# Questions at the Interface: A Nanobody Against Ferrous Iron Transport Protein A

The target is ferrous iron transport protein A from Micrococcales, possibly a single domain of it.

Target sequence: MTLHESPVGASFRVTAVRLSAPAALRLSEMGIRLGTLAYVSQRAAFGGRVVAVAGSRFALDGGTAGLIDVEALAGRP

Starting nanobody, the first parent sequence: QVQLQESGGGLVEAGGSLRLSCLGSGLTFRNYIMGWFRQAPGKEREFVASIDAFLGIMNYADSVKGRFTISRDNAKNTVYLQMSSLKPEDTAVYYCAGFSIREGQVWGQGTQVTVSS

Predicted structure:
């Protein structure tokens, strides 16, 4: 599934980032890369999600969230 | 506080081009996801395009892919929508919108685009 389908409060692991190389690099610099553990902290505009990673929060729009593959985790971070 | 003001709308013949501008004001403007929606008479407001703040990732509705380009000029605190190959179906009021985690969603007042056949 993708981050776009992830509900608020869901914890997840990133399994793929299907963005262009420059965008994937910027996301990786923010701490979001293959294997990252994070959770959805709130909804954002444009069908997006706010993702919490290592104490930081990042707003991603719905199109971007749809290009990040995730696996849901049992329990919370 | 971010305030949004659209400009660049008008009347254009089918096949023509327009560039819409959205001027943002505020010290944190660069931290917003920015985008455009449109609303034709009698229809629901629909997503057109968006651009992430730090990532610069651009997303488009299928109906405008290949014809419209969103971009951002940080020096001018402005977001643009370059529209080309315009069709009468693109006729609508175009709204600029932004989102930040701290301030939520903000909207401009809209600018009319009319495409004649």
């Amino acid at each position: 599934m993708t981050l776009h389908e992830s509900p608020v409060g869901a914890s997840f692991r990133v399994t793929a980032v299907r963005l262009s190389a420059p965008a994937a690099l910027r996301l990786s610099e923010m701490g979001i890369r293959l294997g990252t553990l994070a959770y959805v902290s709130q909804r954002a505009a444009f069908g997006g999600r706010v993702v919490a990673v290592a104490g930081s929060r990042f707003a991603l729009d719905g199109g971007t969230a749809g290009l990040i593959d995730v696996e849901a985790l049992a329990g919370r971070p | 506080q971010v305030q949004l003001q659209e400009s660049g709308g008008g009347l254009v013949e089918a096949g023509g081009s327009l560039r819409l501008s959205c001027l943002g004001s505020g010290l944190t403007f660069r931290n917003y996801i920015m985008g455009w929606f449109r609303q034709a008479p009698g229809k629901e407001r629909e997503f057109v395009a968006s651009i992430d703040a730090f990532l610069g990732i651009m997303n488009y509705a299928d109906s405008v892919k290949g014809r419209f380009t969103i971009s951002r000029d940080n020096a001018k605190n402005t977001v643009y929508l370059q529209m080309s190959s315009l069709k009468p179906e693109d006729t609508a009021v175009y709204y600029c919108a932004g989102f930040s985690i701290r301030e939520g969603q903000v909207w401009g007042q809209g600018t009319q685009v009319t495409v004649s056949s």

The structures here are computed, not measured, and so are the binding effects: plausible as they may be, they remain predictions only.

## Step 1: I51A

Q: Residue 51 sits in the binder's CDR2. Does the I51A variant bind the target less well than the parent sequence?

A: No, it is predicted to bind better, so A51 is carried forward. I51 only comes near the target's D61, and A51 makes no steady contact at all. The changes fall on its neighbors. The binder's D52 no longer sits close to D61, a residue of the same charge, but it also gives up a hydrogen bond to T64, and the backbone of F54 lets go of R26. One inference is that easing the D52–D61 repulsion is worth more than the two lost bonds.

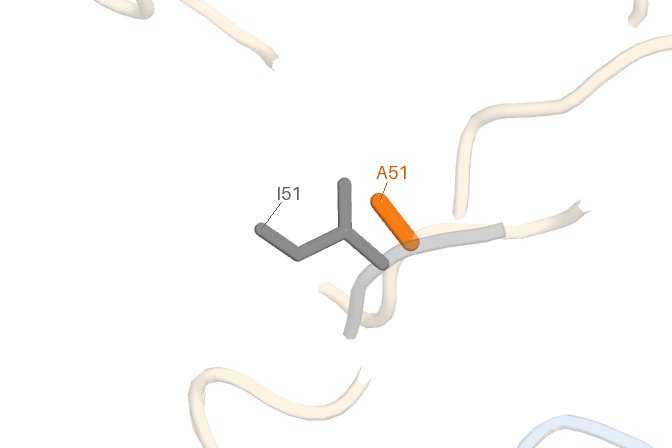
Close-up of I51A, with the old side chain in gray and the new one in orange; target residues are blue in these views, but none is close enough to be drawn here. In every panel, a dashed line is a polar contact in that particular model; the text goes by what most predictions agree on, which may be fewer bonds.

## Step 2: F99L

Q: The parent sequence now has A51. We turn to CDR3, where F99 lies against the target's A44, A45, V50 and A59. What is the binding outcome of F99L?

A: A large reduction, by prediction, and F99 stays. With L99 the model no longer settles on a trustworthy placement, so there are no new contacts to read. Leucine is still nonpolar, so greasiness alone does not seem to be enough. The likely loss, as an inference, is the aromatic ring that covers this nonpolar patch.

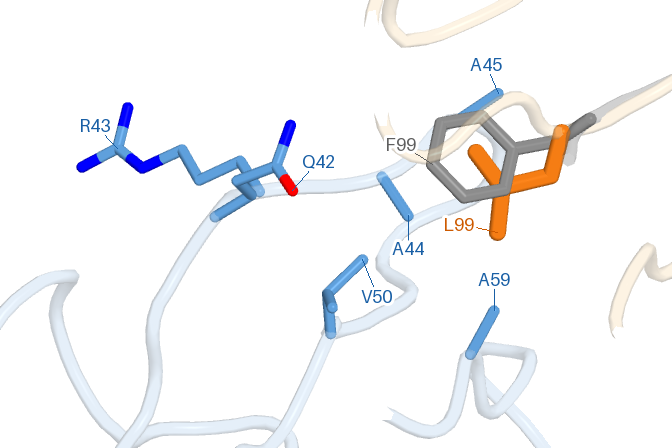
Close-up of F99L, with the target's Q42, R43, A44, A45, V50 and A59.

## Step 3: D52S

Q: Back in CDR2, is this binder a worse binder after D52S than the parent sequence is?

A: No, it is predicted to bind better, and S52 joins A51 in the parent sequence. Neither side chain holds a firm contact: D52 merely comes near the target's D61, and so does S52. What changes is the charge. Aspartate and D61 are both negative, while serine is neutral, so the gain probably comes from removing a repulsion and not from adding a grip.

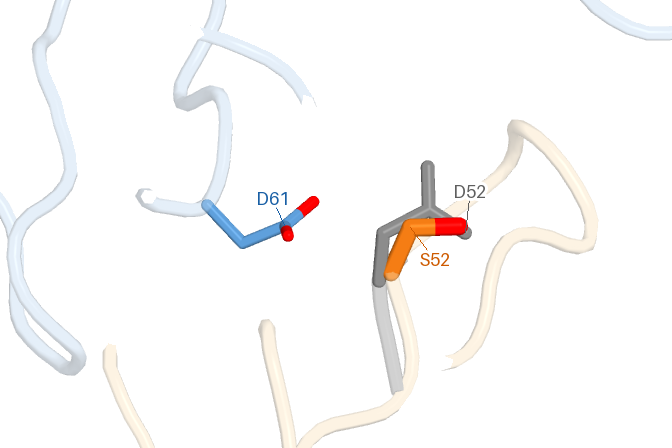
Close-up of D52S, with the target's D61.

## Step 4: G35L

Q: G35, in CDR1, has no side chain to speak of and lies near the target's F46. How would you describe the impact of G35L on binding?

A: Negative, most likely, so G35 is kept. L35 does reach F46, and the binder's Q105 and W107 now touch it too. In exchange, I33, F47 and S50 all lose their contact with that same F46. The inference is one of size: leucine's bulk seems to disturb a cluster that was already well arranged around this ring.

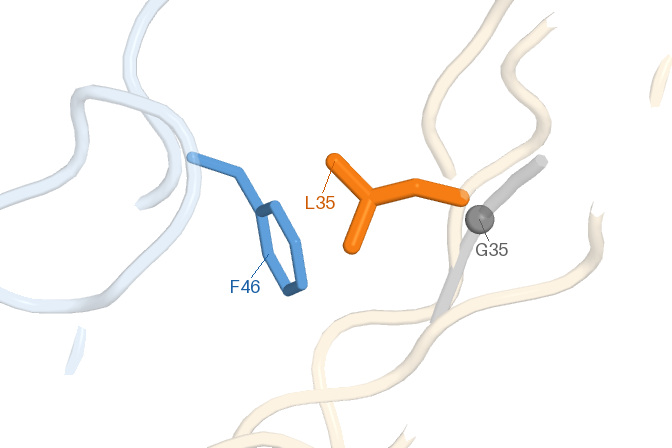
Close-up of G35L, with the target's F46.

## Step 5: I33Y

Q: I33, also in CDR1, rests on the target's F46, A59, L60 and D61. Does the I33Y variant bind the target less well than the parent sequence?

A: No, it is predicted to bind about as well, and the parent sequence stays as it was. Y33 keeps all four contacts, adds A44, and its side chain forms a hydrogen bond to the backbone of A45. The binder's W107 also gains F46, while F47 and S50 lose it. Gains and losses may simply cancel, though that is an inference.

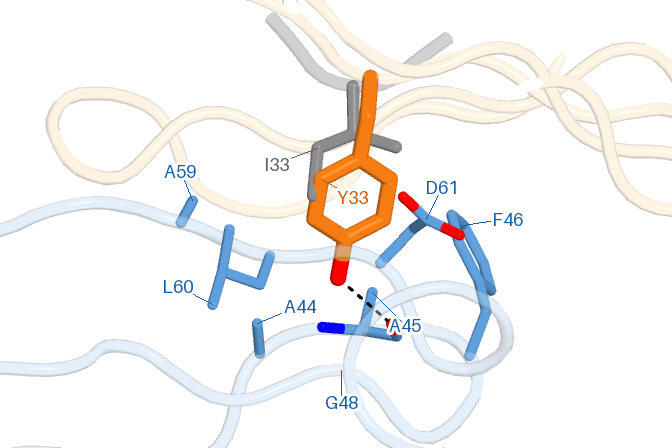
Close-up of I33Y, with the target's A44, A45, F46, G48, A59, L60 and D61.

## Step 6: F99D

Q: We return to residue 99, with its patch of A44, A45, V50 and A59. What is the binding outcome of F99D?

A: A large reduction is predicted, and F99 remains. The model finds no dependable placement for the variant, so the old contacts are the only guide. They are nonpolar, and aspartate is charged. Setting a charge against such a surface, with nothing evident to balance it, is the likely cause.

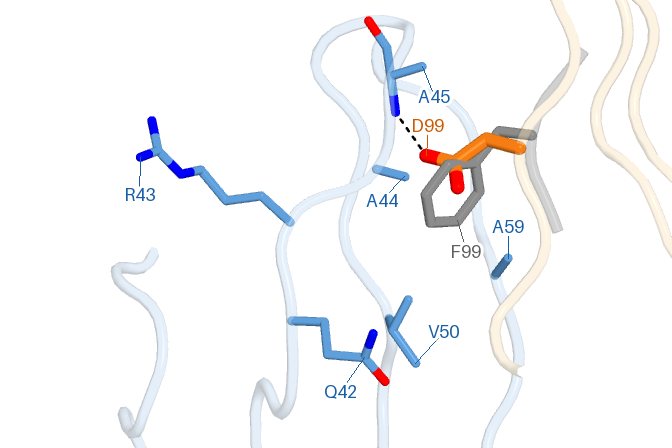
Close-up of F99D, with the target's Q42, R43, A44, A45, V50 and A59.

## Step 7: S50F

Q: S50, in CDR2, touches the target's F46. Is this binder a worse binder after S50F than the parent sequence is?

A: Yes, it is predicted to bind worse, and S50 is kept. F50 holds on to F46 and adds D61, so its own contacts look richer. The cost appears next door, where I57 loses L19, and N59 loses both its hydrogen bond to D61 and its contact with G63. Phenylalanine's size may be what unsettles these neighbors.

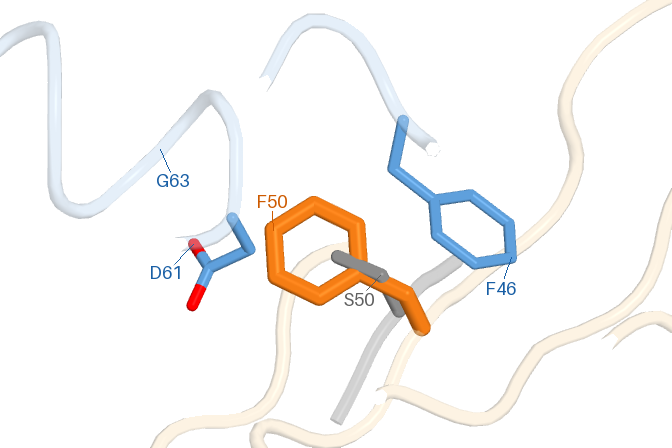
Close-up of S50F, with the target's F46, D61 and G63.

## Step 8: S50D

Q: At the same position, how would you describe the impact of S50D on binding?

A: Strongly negative, most likely, and S50 stays again. No reliable placement emerges for D50. Serine is small and neutral and rests on F46, with the target's D61 close by. Aspartate brings a negative charge toward another negative charge, and repulsion is the natural inference.

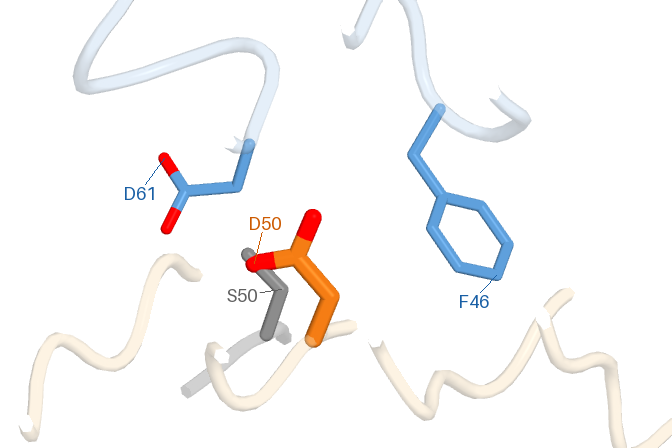
Close-up of S50D, with the target's F46 and D61.

## Step 9: I57H

Q: I57, in CDR2, sits on the target's L19 and A23. Does the I57H variant bind the target less well than the parent sequence?

A: No, it is predicted to bind better, so H57 joins A51 and S52 in the parent sequence. The contacts do not explain why. H57 keeps L19 but gives up A23, and the binder's N59 loses its hydrogen bond to D61. On paper that is a thinner interface, and the gain is best left without a reason.

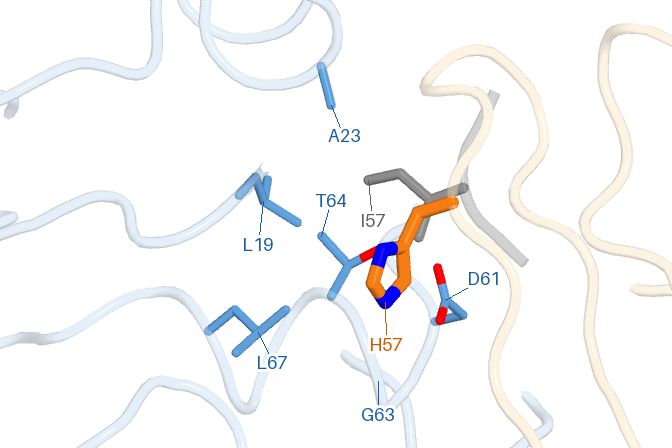
Close-up of I57H, with the target's L19, A23, D61, G63, T64 and L67.

## Step 10: I33K

Q: Residue 33 again, on F46, A59, L60 and D61. What is the binding outcome of I33K?

A: A large reduction, by prediction, and I33 is retained. One might hope that a positive lysine would pair with the negative D61, yet the model cannot place the variant with confidence. The other three neighbors are nonpolar, and putting a charge among them probably costs more than D61 can repay.

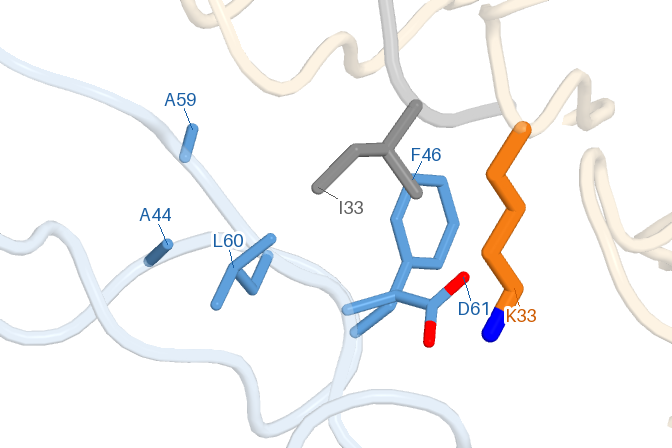
Close-up of I33K, with the target's A44, F46, A59, L60 and D61.

## Step 11: F54H

Q: F54, in CDR2, lies against the target's M30. Is this binder a worse binder after F54H than the parent sequence is?

A: No, it is predicted to bind about the same, and F54 stays in the parent sequence. H54 leaves M30 and only comes near R26. Since losing the M30 contact makes no clear difference, that contact may contribute little here.

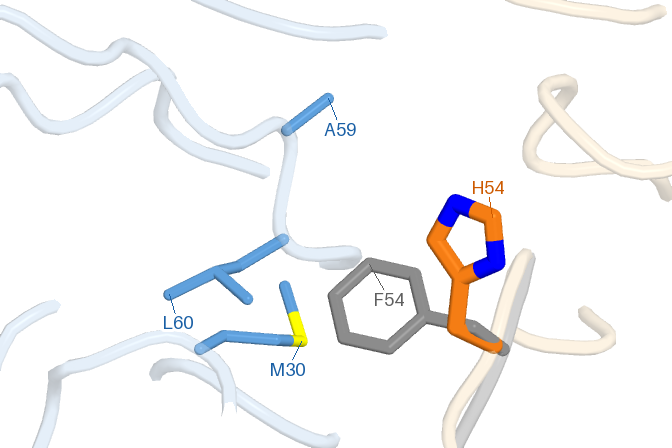
Close-up of F54H, with the target's M30, A59 and L60.

## Step 12: G56F + F99D

Q: Two substitutions come together, G56F in CDR2, near the target's R26, and F99D in CDR3, on the nonpolar patch. How would you describe the impact of G56F + F99D on binding?

A: Strongly negative, most likely, and neither is carried forward. Neither new side chain is placed reliably. F99D alone was already predicted to be far worse on an earlier parent sequence, and its misplaced charge could account for this result by itself. What G56F does cannot be read from the pair.

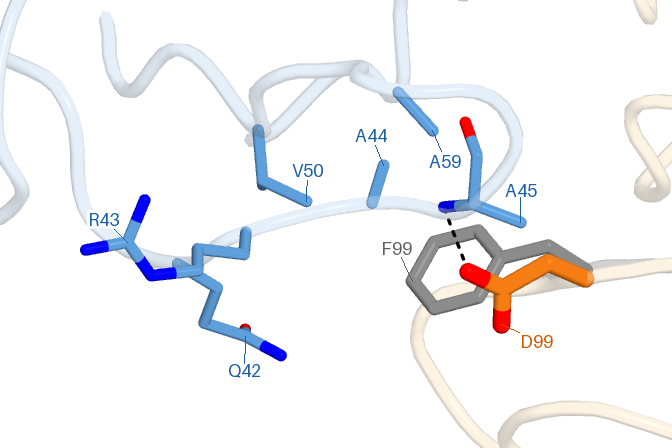
Close-up of F99D from the pair G56F + F99D, with the target's Q42, R43, A44, A45, V50 and A59.

## Step 13: M34Q

Q: M34, in CDR1, lies near the target's F46 without a firm contact. Does the M34Q variant bind the target less well than the parent sequence?

A: Yes, it is predicted to bind less well, and M34 is kept. Q34 ends up much where M34 was, close to F46 but not settled on it. The visible loss is elsewhere, as the binder's Q105 comes away from A45. Swapping a nonpolar side chain for a polar one beside an aromatic ring may be the root of it.

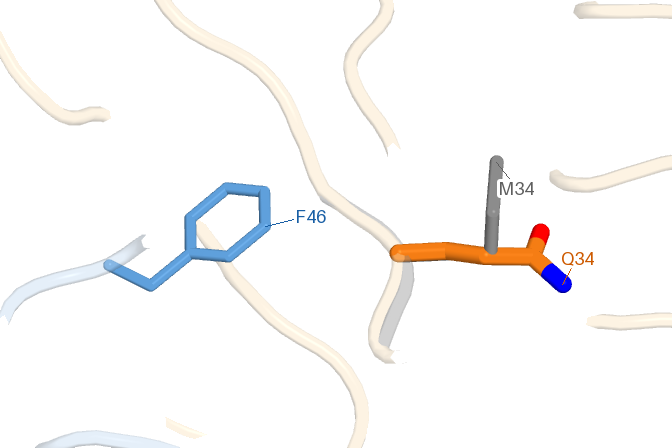
Close-up of M34Q, with the target's F46.

## Step 14: S50M + F99Y

Q: Another pair, with S50M on the target's F46 and F99Y on the A44, A45, V50 and A59 patch. What is the binding outcome of S50M + F99Y?

A: A reduction is predicted, and both original residues stay. M50 keeps F46 and adds D61. The side chain of Y99 forms hydrogen bonds to Q42 and to the backbone of R43, and it keeps A44, A45 and A59 but loses V50. A backbone hydrogen bond to R26 passes from the binder's L55 to F54. The contacts do not show which substitution does the harm, and neither has been tried alone.

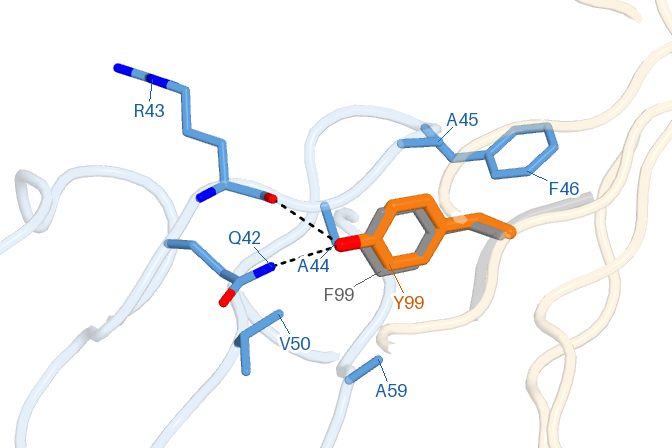
Close-up of F99Y from the pair S50M + F99Y, with the target's Q42, R43, A44, A45, F46, V50 and A59.

## Step 15: F99L

Q: We have met this substitution before, but the parent sequence has since gained S52 and H57. Is this binder a worse binder after F99L than the parent sequence is?

A: Yes, it is predicted to bind far worse, and F99 holds its place. Once more the model gives no trustworthy placement for L99. The new surroundings do not rescue it, which fits the earlier inference that this patch calls for an aromatic ring and not just any nonpolar side chain.

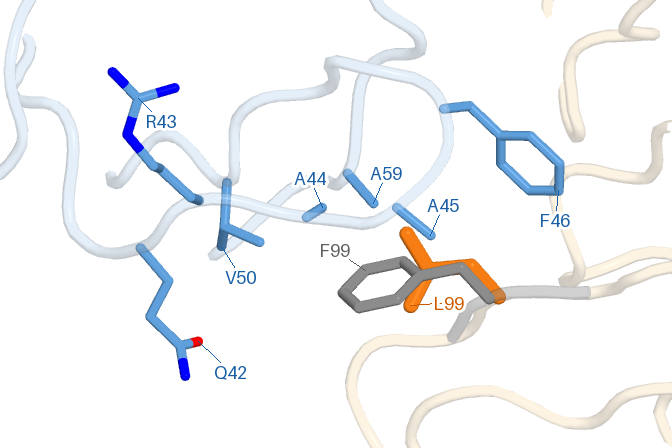
Close-up of F99L, with the target's Q42, R43, A44, A45, F46, V50 and A59.

## Step 16: S50R

Q: At residue 50, beside F46 and D61, how would you describe the impact of S50R on binding?

A: Strongly negative, most likely, so S50 remains. R50 lies against D61 and G62, but it abandons F46, and the binder's F47 loses F46 as well. Opposite charges meet at D61, yet that does not seem to make up for the loss. A long, charged side chain is probably a poor replacement for a small one at this spot.

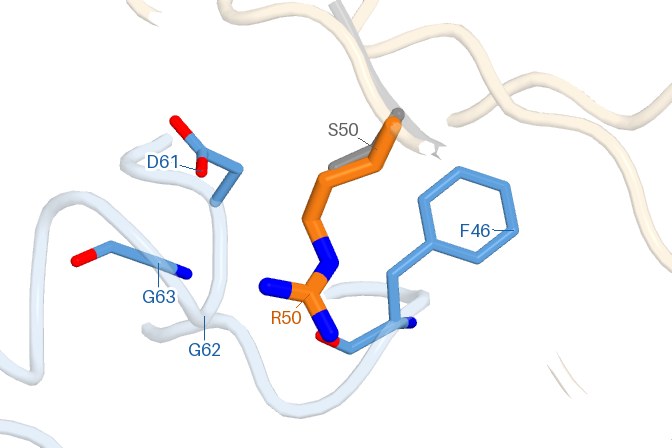
Close-up of S50R, with the target's F46, D61, G62 and G63.

## Step 17: Q105W

Q: Q105, in CDR3, touches the target's A45. Does the Q105W variant bind the target less well than the parent sequence?

A: Yes, it is predicted to bind less well, and Q105 is kept. W105 holds A45 and gains F46, so the contacts alone would suggest the opposite. Tryptophan's bulk may strain the fit, but nothing in the contacts confirms it.

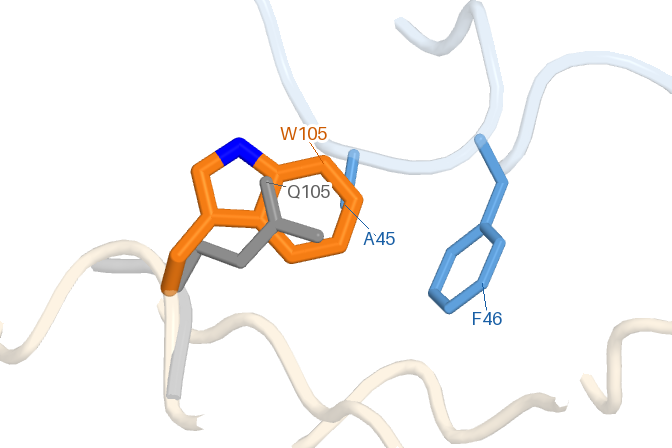
Close-up of Q105W, with the target's A45 and F46.

## Step 18: F54Y + F99Y

Q: Both substitutions add a hydroxyl to an aromatic ring, F54Y against the target's M30 and F99Y on the nonpolar patch. What is the binding outcome of F54Y + F99Y?

A: An improvement is predicted, and Y54 and Y99 both enter the parent sequence. Y54 stays on M30 as before. Y99 keeps A44, A45, V50 and A59, and its side chain adds hydrogen bonds to Q42 and to the backbone of R43. Those bonds are a likely source of the gain, but the two substitutions arrive together, so the credit cannot be divided.

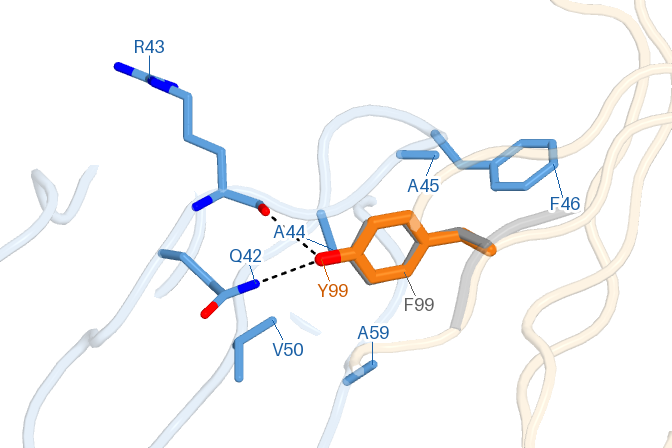
Close-up of F99Y from the pair F54Y + F99Y, with the target's Q42, R43, A44, A45, F46, V50 and A59.

## Step 19: A97Y

Q: A97, in CDR3, is a small residue resting on the target's F46. Is this binder a worse binder after A97Y than the parent sequence is?

A: Yes, it is predicted to bind far worse, and A97 stays. Y97 keeps F46 and adds A45, but the binder's Y99 loses V50. The inference is again one of size: a large ring where alanine sat seems to crowd the neighboring contacts.

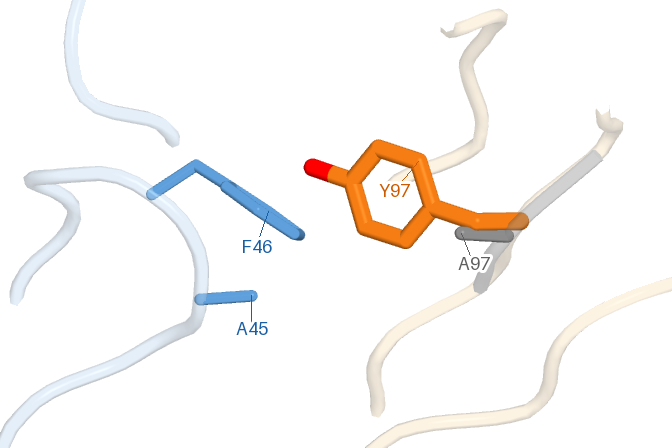
Close-up of A97Y, with the target's A45 and F46.

## The best sequence

The overall best is the parent sequence left standing after the last step, with A51, S52, Y54, H57 and Y99. It is predicted to bind far better than the starting nanobody, and its modelled interface is held with moderate confidence.

Final nanobody: QVQLQESGGGLVEAGGSLRLSCLGSGLTFRNYIMGWFRQAPGKEREFVASASAYLGHMNYADSVKGRFTISRDNAKNTVYLQMSSLKPEDTAVYYCAGYSIREGQVWGQGTQVTVSS

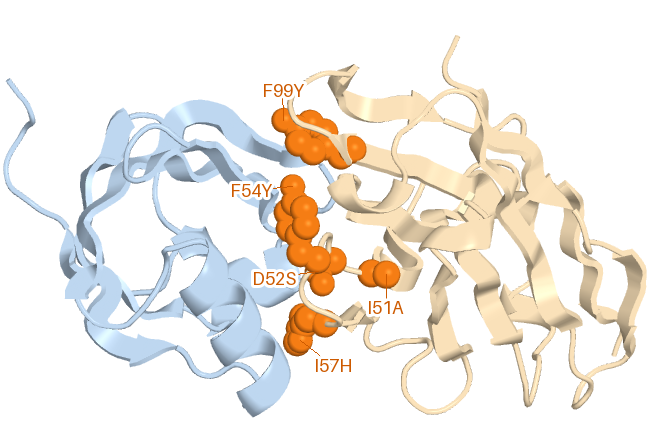
The whole final complex, with the target in pale blue, the binder in pale orange, and the side chains that differ from the start shown as orange spheres.

## What this target wants from a binder

Q: Which positions carry the interface, and what does each one need?

A: The predictions favor an aromatic side chain at residue 99, over the target's A44, A45, V50 and A59. Leucine and aspartate there are both predicted to be far worse. Tyrosine can add hydrogen bonds to Q42 and R43, though it was tried only in pairs, one better and one worse.

Around the target's F46, the predictions favor leaving a close-fitting cluster alone. They prefer small residues at 35, 50 and 97, methionine over glutamine at 34, and glutamine over tryptophan at 105. Residue 33 accepts isoleucine or tyrosine but not lysine.

Near the target's D61, negative charge is best avoided, as residues 50 and 52 both suggest. A positive charge is no easy remedy, since I33K and S50R both fare far worse.

In the rest of CDR2, alanine is favored over isoleucine at 51, and histidine over isoleucine at 57, for reasons the contacts leave open. Residue 54 looks tolerant: histidine changes little, and tyrosine appears only in a favorable pair.

The broader lesson is that more contacts do not guarantee a better prediction. Several bulky substitutions gain a contact of their own and still lose out, often as their neighbors let go.